User: The target is a cupin type-2 domain-containing protein from the Terrabacteria group.

Target sequence: MAADEFDQIFPLGEKNDSFAQYFTGQSYLAPLASGSVPVSNVSFEPGCRNNWHVHHGTAGGGDQILMCTAGSGWYQAEGEDAVSMEPGTVVRVPAGTKHWHGAKADSWFSHVAFITPGEDVSNEWLEPVTDEVYGRLPPNGANA

Starting binder: VISLTDLPGVKEAMRGKSKDEVAILAVRVALDYFERQGTMPEVVAALRKSLARGEERYRRKRQ

Co-folded model of the target and the binder:
């Protein structure tokens, strides 16, 4: 399915060239709000996922909020089973949690994302989610 | 992890709705939740504006 054929309520935006080194596959980034807390719609082509990463912060900061709005994706924290994300799924990823998220192998996936503000907020990108790790996930979107 | 479909009354409200209608409702429910928490009013305001634009696109598709 071509990018212009993926129907969703938020804009697709532009190819995510700025962060491409931290993704496997093609993603797209559409800013929705640029105030004190930037909010974006992020779209992932089938099979596209970001690297393992950690959001850091204290005083309530550094939590990542993900809200699936279209398609079907995965969220996985280190040491946990992957969780299916469908429209209506909201994930709050606590600061300090090593995790990744992205599209399922046969579906586009979009989510709105932002990071809660606080003290010492930062992002640490880690290793890619390999085809071996990714390929072990169930084919039909059930939790791993 | 919270599935908005598991919140009281949300599952019933989504019954029979299209995927776009589900997405709109999901965002609206999340914004109501964040608004009640009182923690991120700028985020809530910005997303309500973005949601209104998305709802307008949805209405055009139905026409």
């Amino acid at each position: 399915m071509a990018a212009d054929e993926f129907d969703q309520i938020f804009p697709l935006g532009e190819k995510n060239d700025s962060f491409a080194q931290y993704f496997t596959g093609q993603s797209y980034l559409a800013p929705l709000a640029s105030g004190s807390v930037p909010v974006s719609n992020v779209s992932f082509e089938p099979g596209c996922r970001n690297n393992w990463h950690v959001h850091h912060g204290t005083a309530g900061g550094g939590d990542q909020i993900l809200m699936c709005t279209a398609g079907s994706g995965w969220y996985q924290a280190e040491g946990e089973d992957a969780v299916s994300m469908e429209p209506g799924t909201v994930v709050r990823v606590p600061a300090g949690t090593k995790h990744w998220h992205g599209a399922k192998a046969d579906s586009w996936f979009s989510h709105v994302a932002f990071i809660t503000p606080g003290e010492d907020v930062s992002n640490e990108w880690l290793e890619p989610v390999t085809d071996e790790v990714y390929g072990r996930l169930p084919p039909n979107g059930a939790n791993a | 992890v919270i599935s908005l479909t598991d919140l009281p009354g949300v599952k019933e409200a989504m019954r029979g709705k299209s995927k776009d209608e589900v997405a709109i409702l999901a965002v609206r429910v999340a914004l109501d939740y964040f608004e009640r928490q009182g923690t991120m009013p700028e985020v809530v305001a910005a997303l309500r504006k973005s949601l209104a634009r998305g709802e307008e696109r949805y209405r055009r598709k139905r026409q």

All structures and binding effects here are computed predictions, with no experimental measurements behind them.

What does the replacement L51W do to the binder?

Advisor: Leu51, in the binder's third helix, only grazes target Ile9 and Phe10. The variant is expected to be a weaker binder than the starting design, which remains the reference. Trp51 lies against target Phe10 and Leu32, but the binder moves and loses its salt bridge to target Asp7. The large ring probably cannot fit without displacing it.

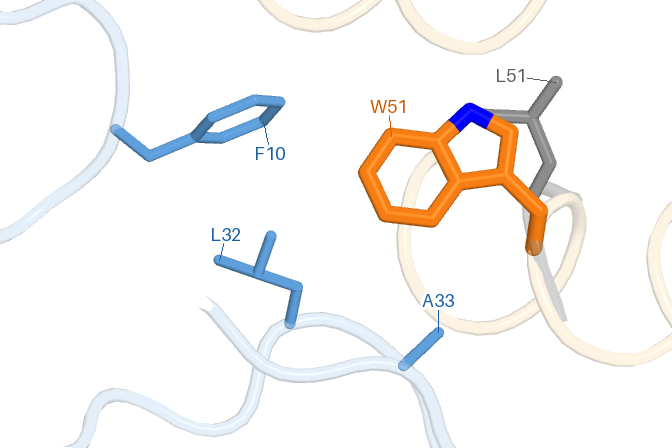
L51W is shown with the old binder overlaid on the new pose, the old side chain gray, the new one orange, and target Phe10, Leu32 and Ala33 blue. These views use one predicted model apiece and draw its polar contacts as dashes; the text counts only contacts that most of the models share.

User: What about L4V with K19W?

Advisor: Leu4, in the binder's opening loop, touches target Val90 and forms a backbone hydrogen bond with target Gly88. Lys19, in its second helix, hardly reaches target Asp7. This variant is expected to be a much stronger binder and becomes the reference. Val4 keeps the bond and now rests on Gly88, while Trp19 meets target Pro87. Aromatic rings often pack well on proline, although this pair alone cannot show which replacement helps.

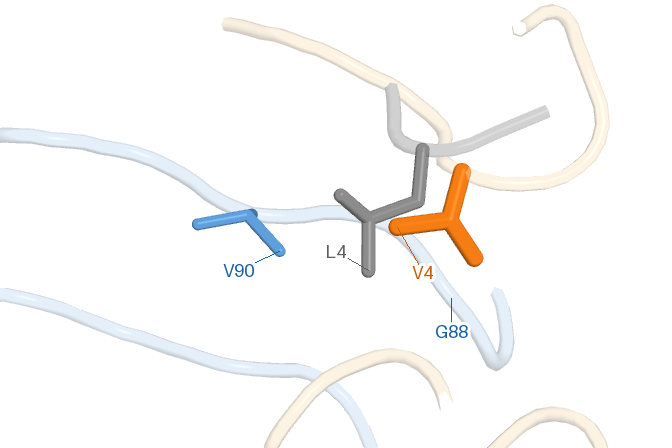
L4V is shown beside target Gly88 and Val90.

User: And if V4L restores the leucine?

Advisor: Binder Val4 touches target Gly88 and bonds to its backbone. With leucine back, the design is expected to be a stronger binder, making it the new reference, with Trp19 retained. Leu4 packs against target Val90, and the backbone pairing slides along: binder Leu4 now bonds to Val90, and binder Ile2 to target Arg92. The longer side chain may seat the loop better along this target strand.

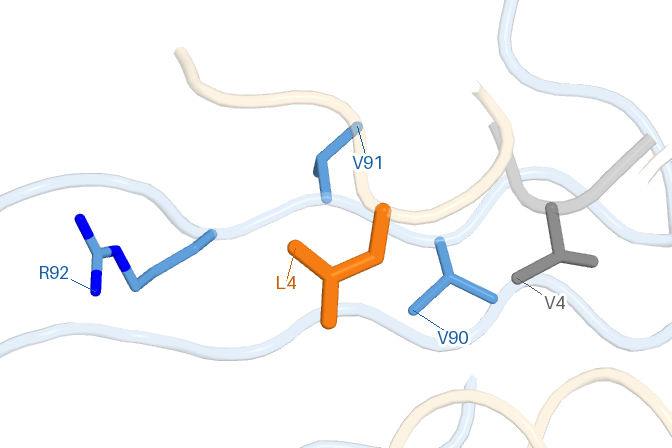
V4L is shown with target Val90, Val91 and Arg92, the old binder overlaid on the new pose.

User: How does L47A fare?

Advisor: Leu47, in the binder's third helix, sits against target Met67 and Phe114. A much weaker binder is expected, so leucine stays. The variant cannot be placed reliably on the target, leaving its contacts unknown. Alanine is probably too short to cover this hydrophobic patch.

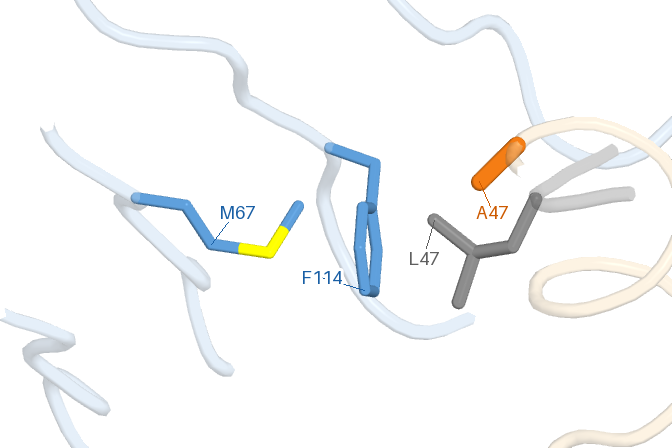
L47A is shown near target Met67 and Phe114.

User: What happens with A26V and M40Y together?

Advisor: Ala26, in the binder's second helix, lightly brushes target Met67, Cys68, Gly88 and Val90. Met40, in a binder loop, contacts target Gly60 and Thr116. The pair is expected to give a much weaker binder and is dropped. Val26 presses on target Pro87 and Gly88, and Tyr40 on target Ile65, Phe114 and Thr116. The binder shifts, and its opening loop returns to the earlier backbone pairing. Added bulk at either site could be responsible.

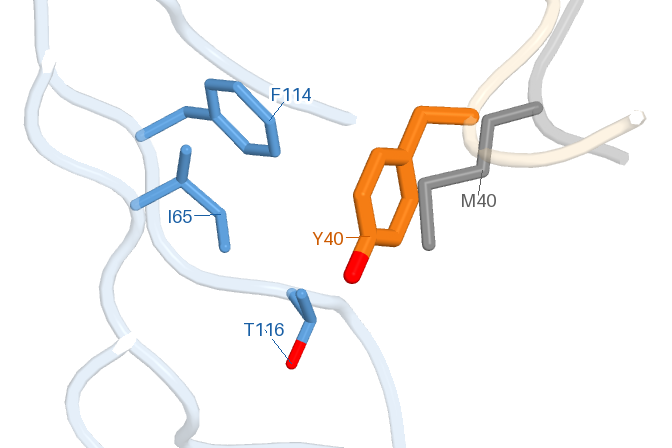
M40Y is shown with target Ile65, Phe114 and Thr116, the old binder overlaid on the new pose.

User: And I2Q with E42K?

Advisor: Binder Ile2 touches target Arg92 and pairs with its backbone, while Glu42, in the binder's third helix, rests on target Val37 and Pro117. This variant is expected to be a weaker binder, so the reference stands. Neither new residue keeps a stable contact, and the binder moves, losing the backbone bond from its Leu4 to target Val90. Disturbing the opening loop may explain the loss, but the two replacements cannot be separated.

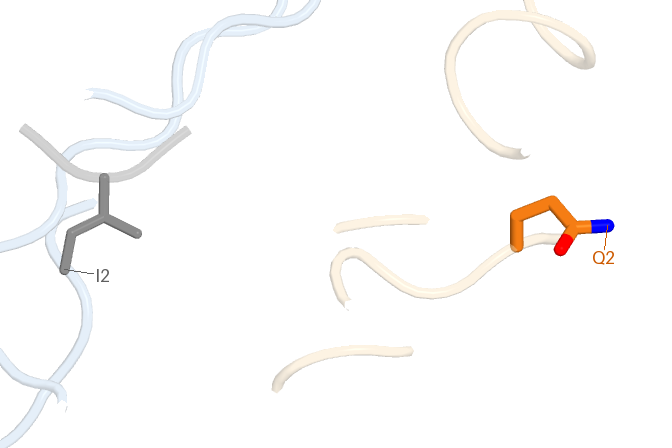
I2Q is shown with the old binder overlaid on the new pose and no target residue near enough to draw.

User: What does V27W do?

Advisor: Val27, in the binder's second helix, contacts target Phe10 and Val112. With tryptophan, the design is expected to be a far weaker binder, and valine is kept. Trp27 retains both partners and adds target Met67, yet binder Thr5 loses its hydrogen bonds to target Gly88 and Val90. Accommodating the ring may come at the opening loop's expense.

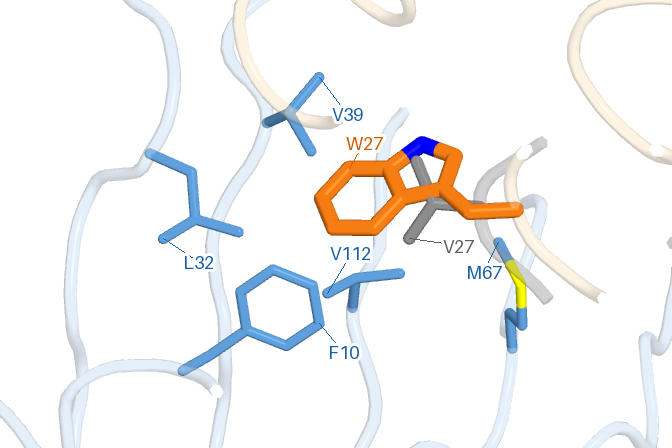
V27W is shown among target Phe10, Leu32, Val39, Met67 and Val112.

User: How about T5D with V43T?

Advisor: Thr5, in the binder's opening loop, hydrogen-bonds to the backbone of target Gly88 and Val90. Val43, in its third helix, nestles against target Val37, Phe114 and Pro117. The result is expected to be a much weaker binder, and neither replacement is kept. The binder is repositioned, Asp5 has no lasting contact, and Thr43 touches Val37 and bonds to its backbone. A hydroxyl may suit that nonpolar patch poorly, though this variant cannot assign the blame.

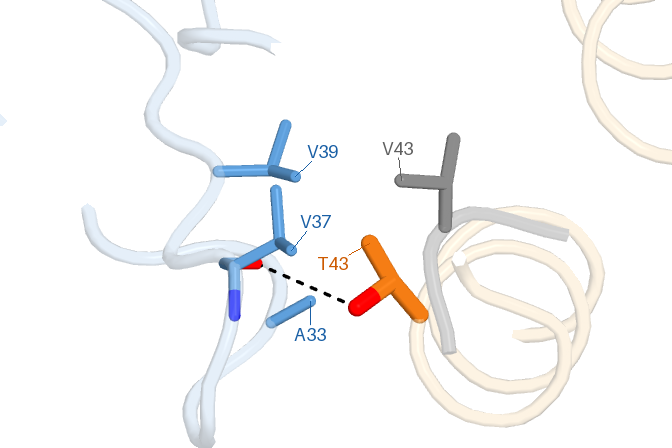
V43T is shown with target Ala33, Val37 and Val39, the old binder overlaid on the new pose.

User: What follows from S50Y?

Advisor: Ser50, in the binder's third helix, lies against target Leu32. Tyrosine is expected to make a much weaker binder, so serine remains. No dependable bound arrangement emerges, possibly because the ring needs more room than this site offers.

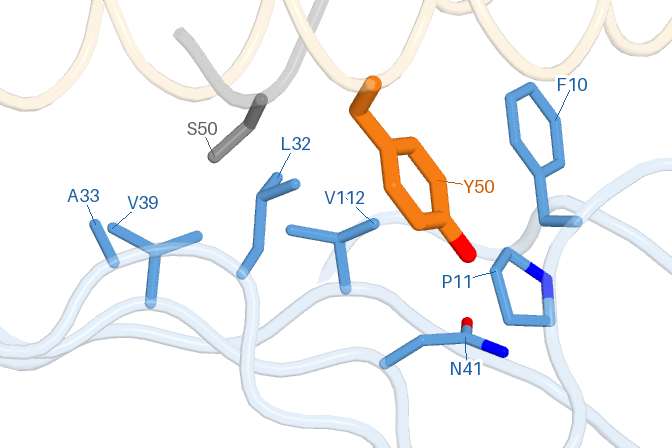
S50Y is shown with surrounding target residues, including Phe10, Leu32 and Val39.

User: And R53K?

Advisor: Arg53, also in the binder's third helix, hydrogen-bonds to the backbone of target Pro31. The variant is expected to be about as strong a binder as the reference, which is unchanged. Lys53 leans on target Leu32 instead. Both side chains are long and positive, and one contact may offset the other.

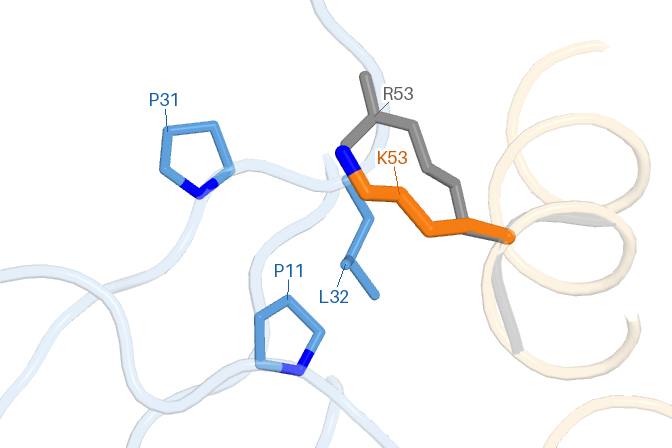
R53K is shown near target Pro11, Pro31 and Leu32.

User: What is the effect of D20H?

Advisor: Asp20, in the binder's second helix, touches target Ile9 and sits near target Asp7, another negative charge. The variant is expected to be a much weaker binder and is set aside. His20 touches and hydrogen-bonds to Asp7, but the binder shifts and its opening loop slips to the earlier pairing. That rearrangement may cost more than relieving the repulsion gains.

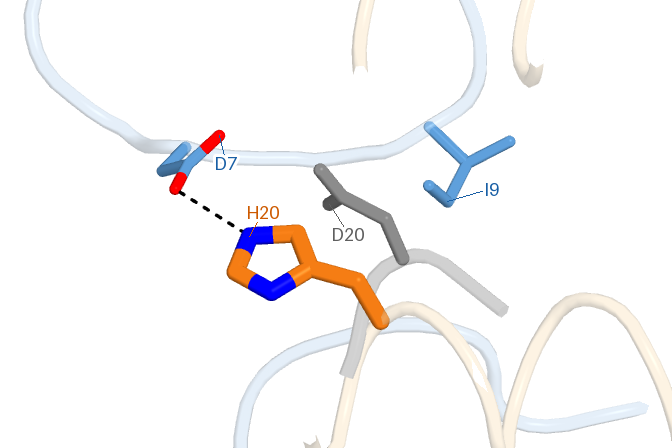
D20H is shown beside target Asp7 and Ile9.

User: How does T5S compare?

Advisor: Binder Thr5 bonds to the backbone of target Gly88 and Val90. A binder of similar strength is expected, and the reference keeps threonine. Ser5 preserves the bonds to Val90 and touches both it and target Thr89, suggesting that threonine's methyl group is dispensable.

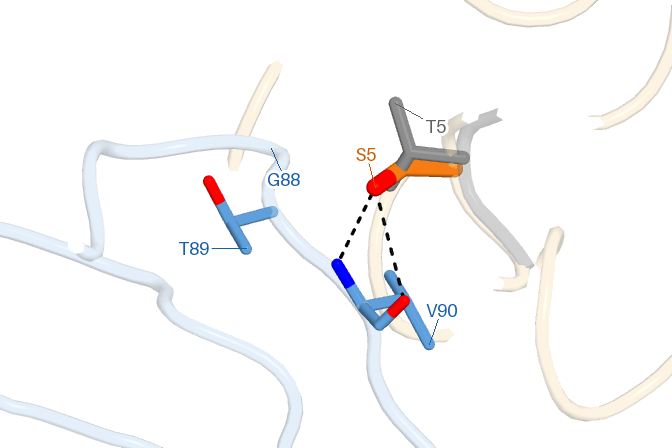
T5S is shown along target Gly88, Thr89 and Val90.

User: What about T5D combined with R28E?

Advisor: Binder Thr5 has those same bonds to target Gly88 and Val90, while Arg28, in the binder's second helix, has no consistent target partner. This combination is expected to be a far weaker binder and is not carried forward. Its placement is too uncertain for contacts to explain why. Both replacements make the binder more negative, which might matter.

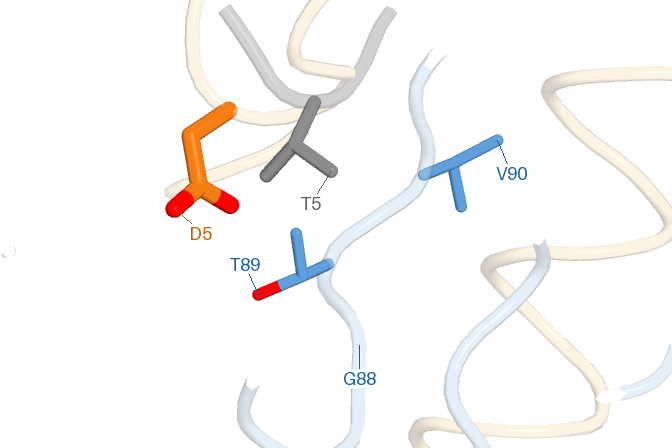
T5D is shown with target Gly88, Thr89 and Val90, the variant overlaid on the reference pose.

User: And T5D alone?

Advisor: Here only binder Thr5, the partner of target Gly88 and Val90, changes. The variant is expected to be roughly as strong a binder as the reference, which stays. Asp5 maintains the bonds to Val90 and touches target Thr89. The large losses in the earlier pairs therefore probably stem from V43T and R28E, either on their own or in combination with Asp5.

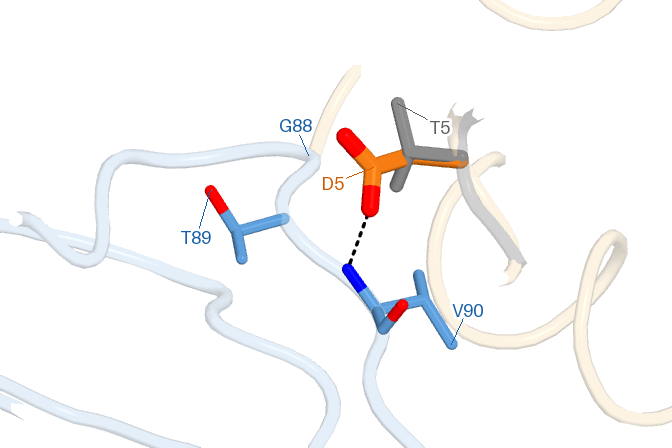
T5D is shown beside target Gly88, Thr89 and Val90.

User: What does F34P do?

Advisor: Phe34, in the binder's second helix, covers target Ile65, Phe114 and Thr116. The proline variant is expected to be a much weaker binder, so phenylalanine is retained. The prediction settles on no trustworthy placement. Proline removes the aromatic surface and lacks the backbone hydrogen used in helical bonding, so both packing and helix shape may suffer.

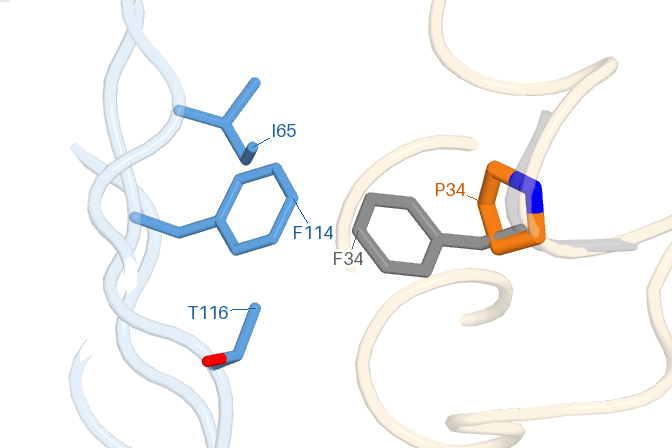
F34P is shown near target Ile65, Phe114 and Thr116.

User: How do G54A and Y58F fare together?

Advisor: Both lie in the binder's third helix, where Gly54 skims target Ile9 and Phe10, and Tyr58 rests on that same Ile9. A much weaker binder is expected, leaving the reference in place. Ala54 now presses on both target residues, Phe58 has no persistent contact, and the binder shifts, losing backbone bonds to target Val90 and Arg92. The added methyl may crowd the interface, or the lost hydroxyl may matter.

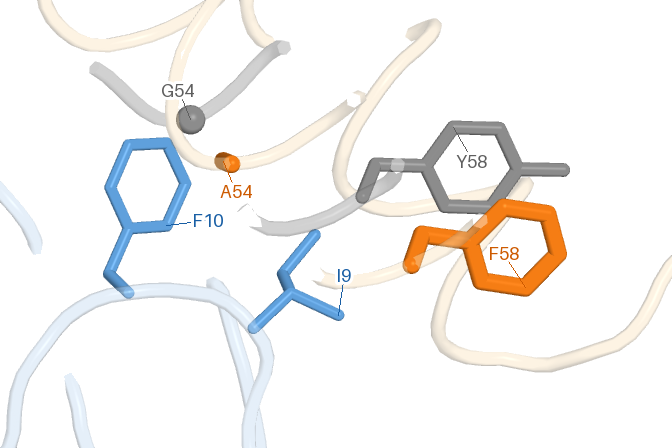
G54A and Y58F are shown with target Ile9 and Phe10.

User: Which design comes out best, and what does this target want from a binder?

Advisor: The best predicted design is the reference reached after V4L: VISLTDLPGVKEAMRGKSWDEVAILAVRVALDYFERQGTMPEVVAALRKSLARGEERYRRKRQ

It differs from the start only by K19W and is expected to be a much stronger binder, so that replacement accounts for the net gain. Its interface is predicted with confidence.

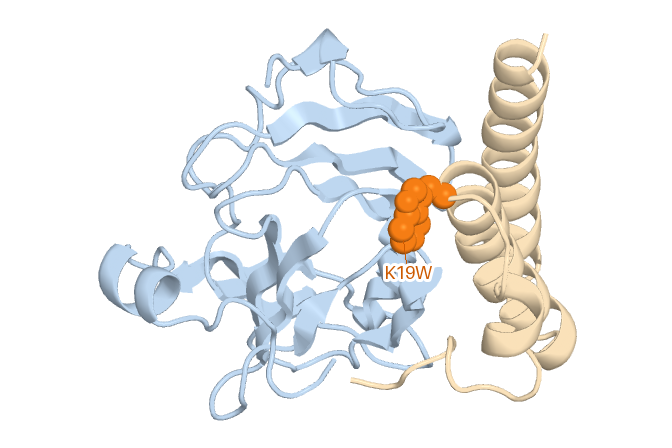
The whole complex is shown with the target pale blue, the binder pale orange and the K19W side chain as orange spheres.

The predictions favor tryptophan at binder position 19, against target Pro87, and an opening loop paired with the target strand at Val90 and Arg92. In that loop, leucine does better than valine at position 4, while position 5 accepts threonine, serine or aspartate.

They also favor closely fitted hydrophobic side chains on the helices, with binder Val27, Phe34, Val43 and Leu47 covering the target surface around Phe10, Val37, Ile65, Met67 and Phe114. Binder position 53 takes arginine or lysine.

The predictions argue against large aromatic rings at binder positions 27, 50 and 51, alanine at 47, proline at 34 and histidine at 20. Paired replacements suggest, less firmly, keeping binder positions 26 and 54 small, position 43 nonpolar and Arg28 in place. A new local contact often comes with weaker predicted binding when the binder shifts or its opening loop loses hydrogen bonds.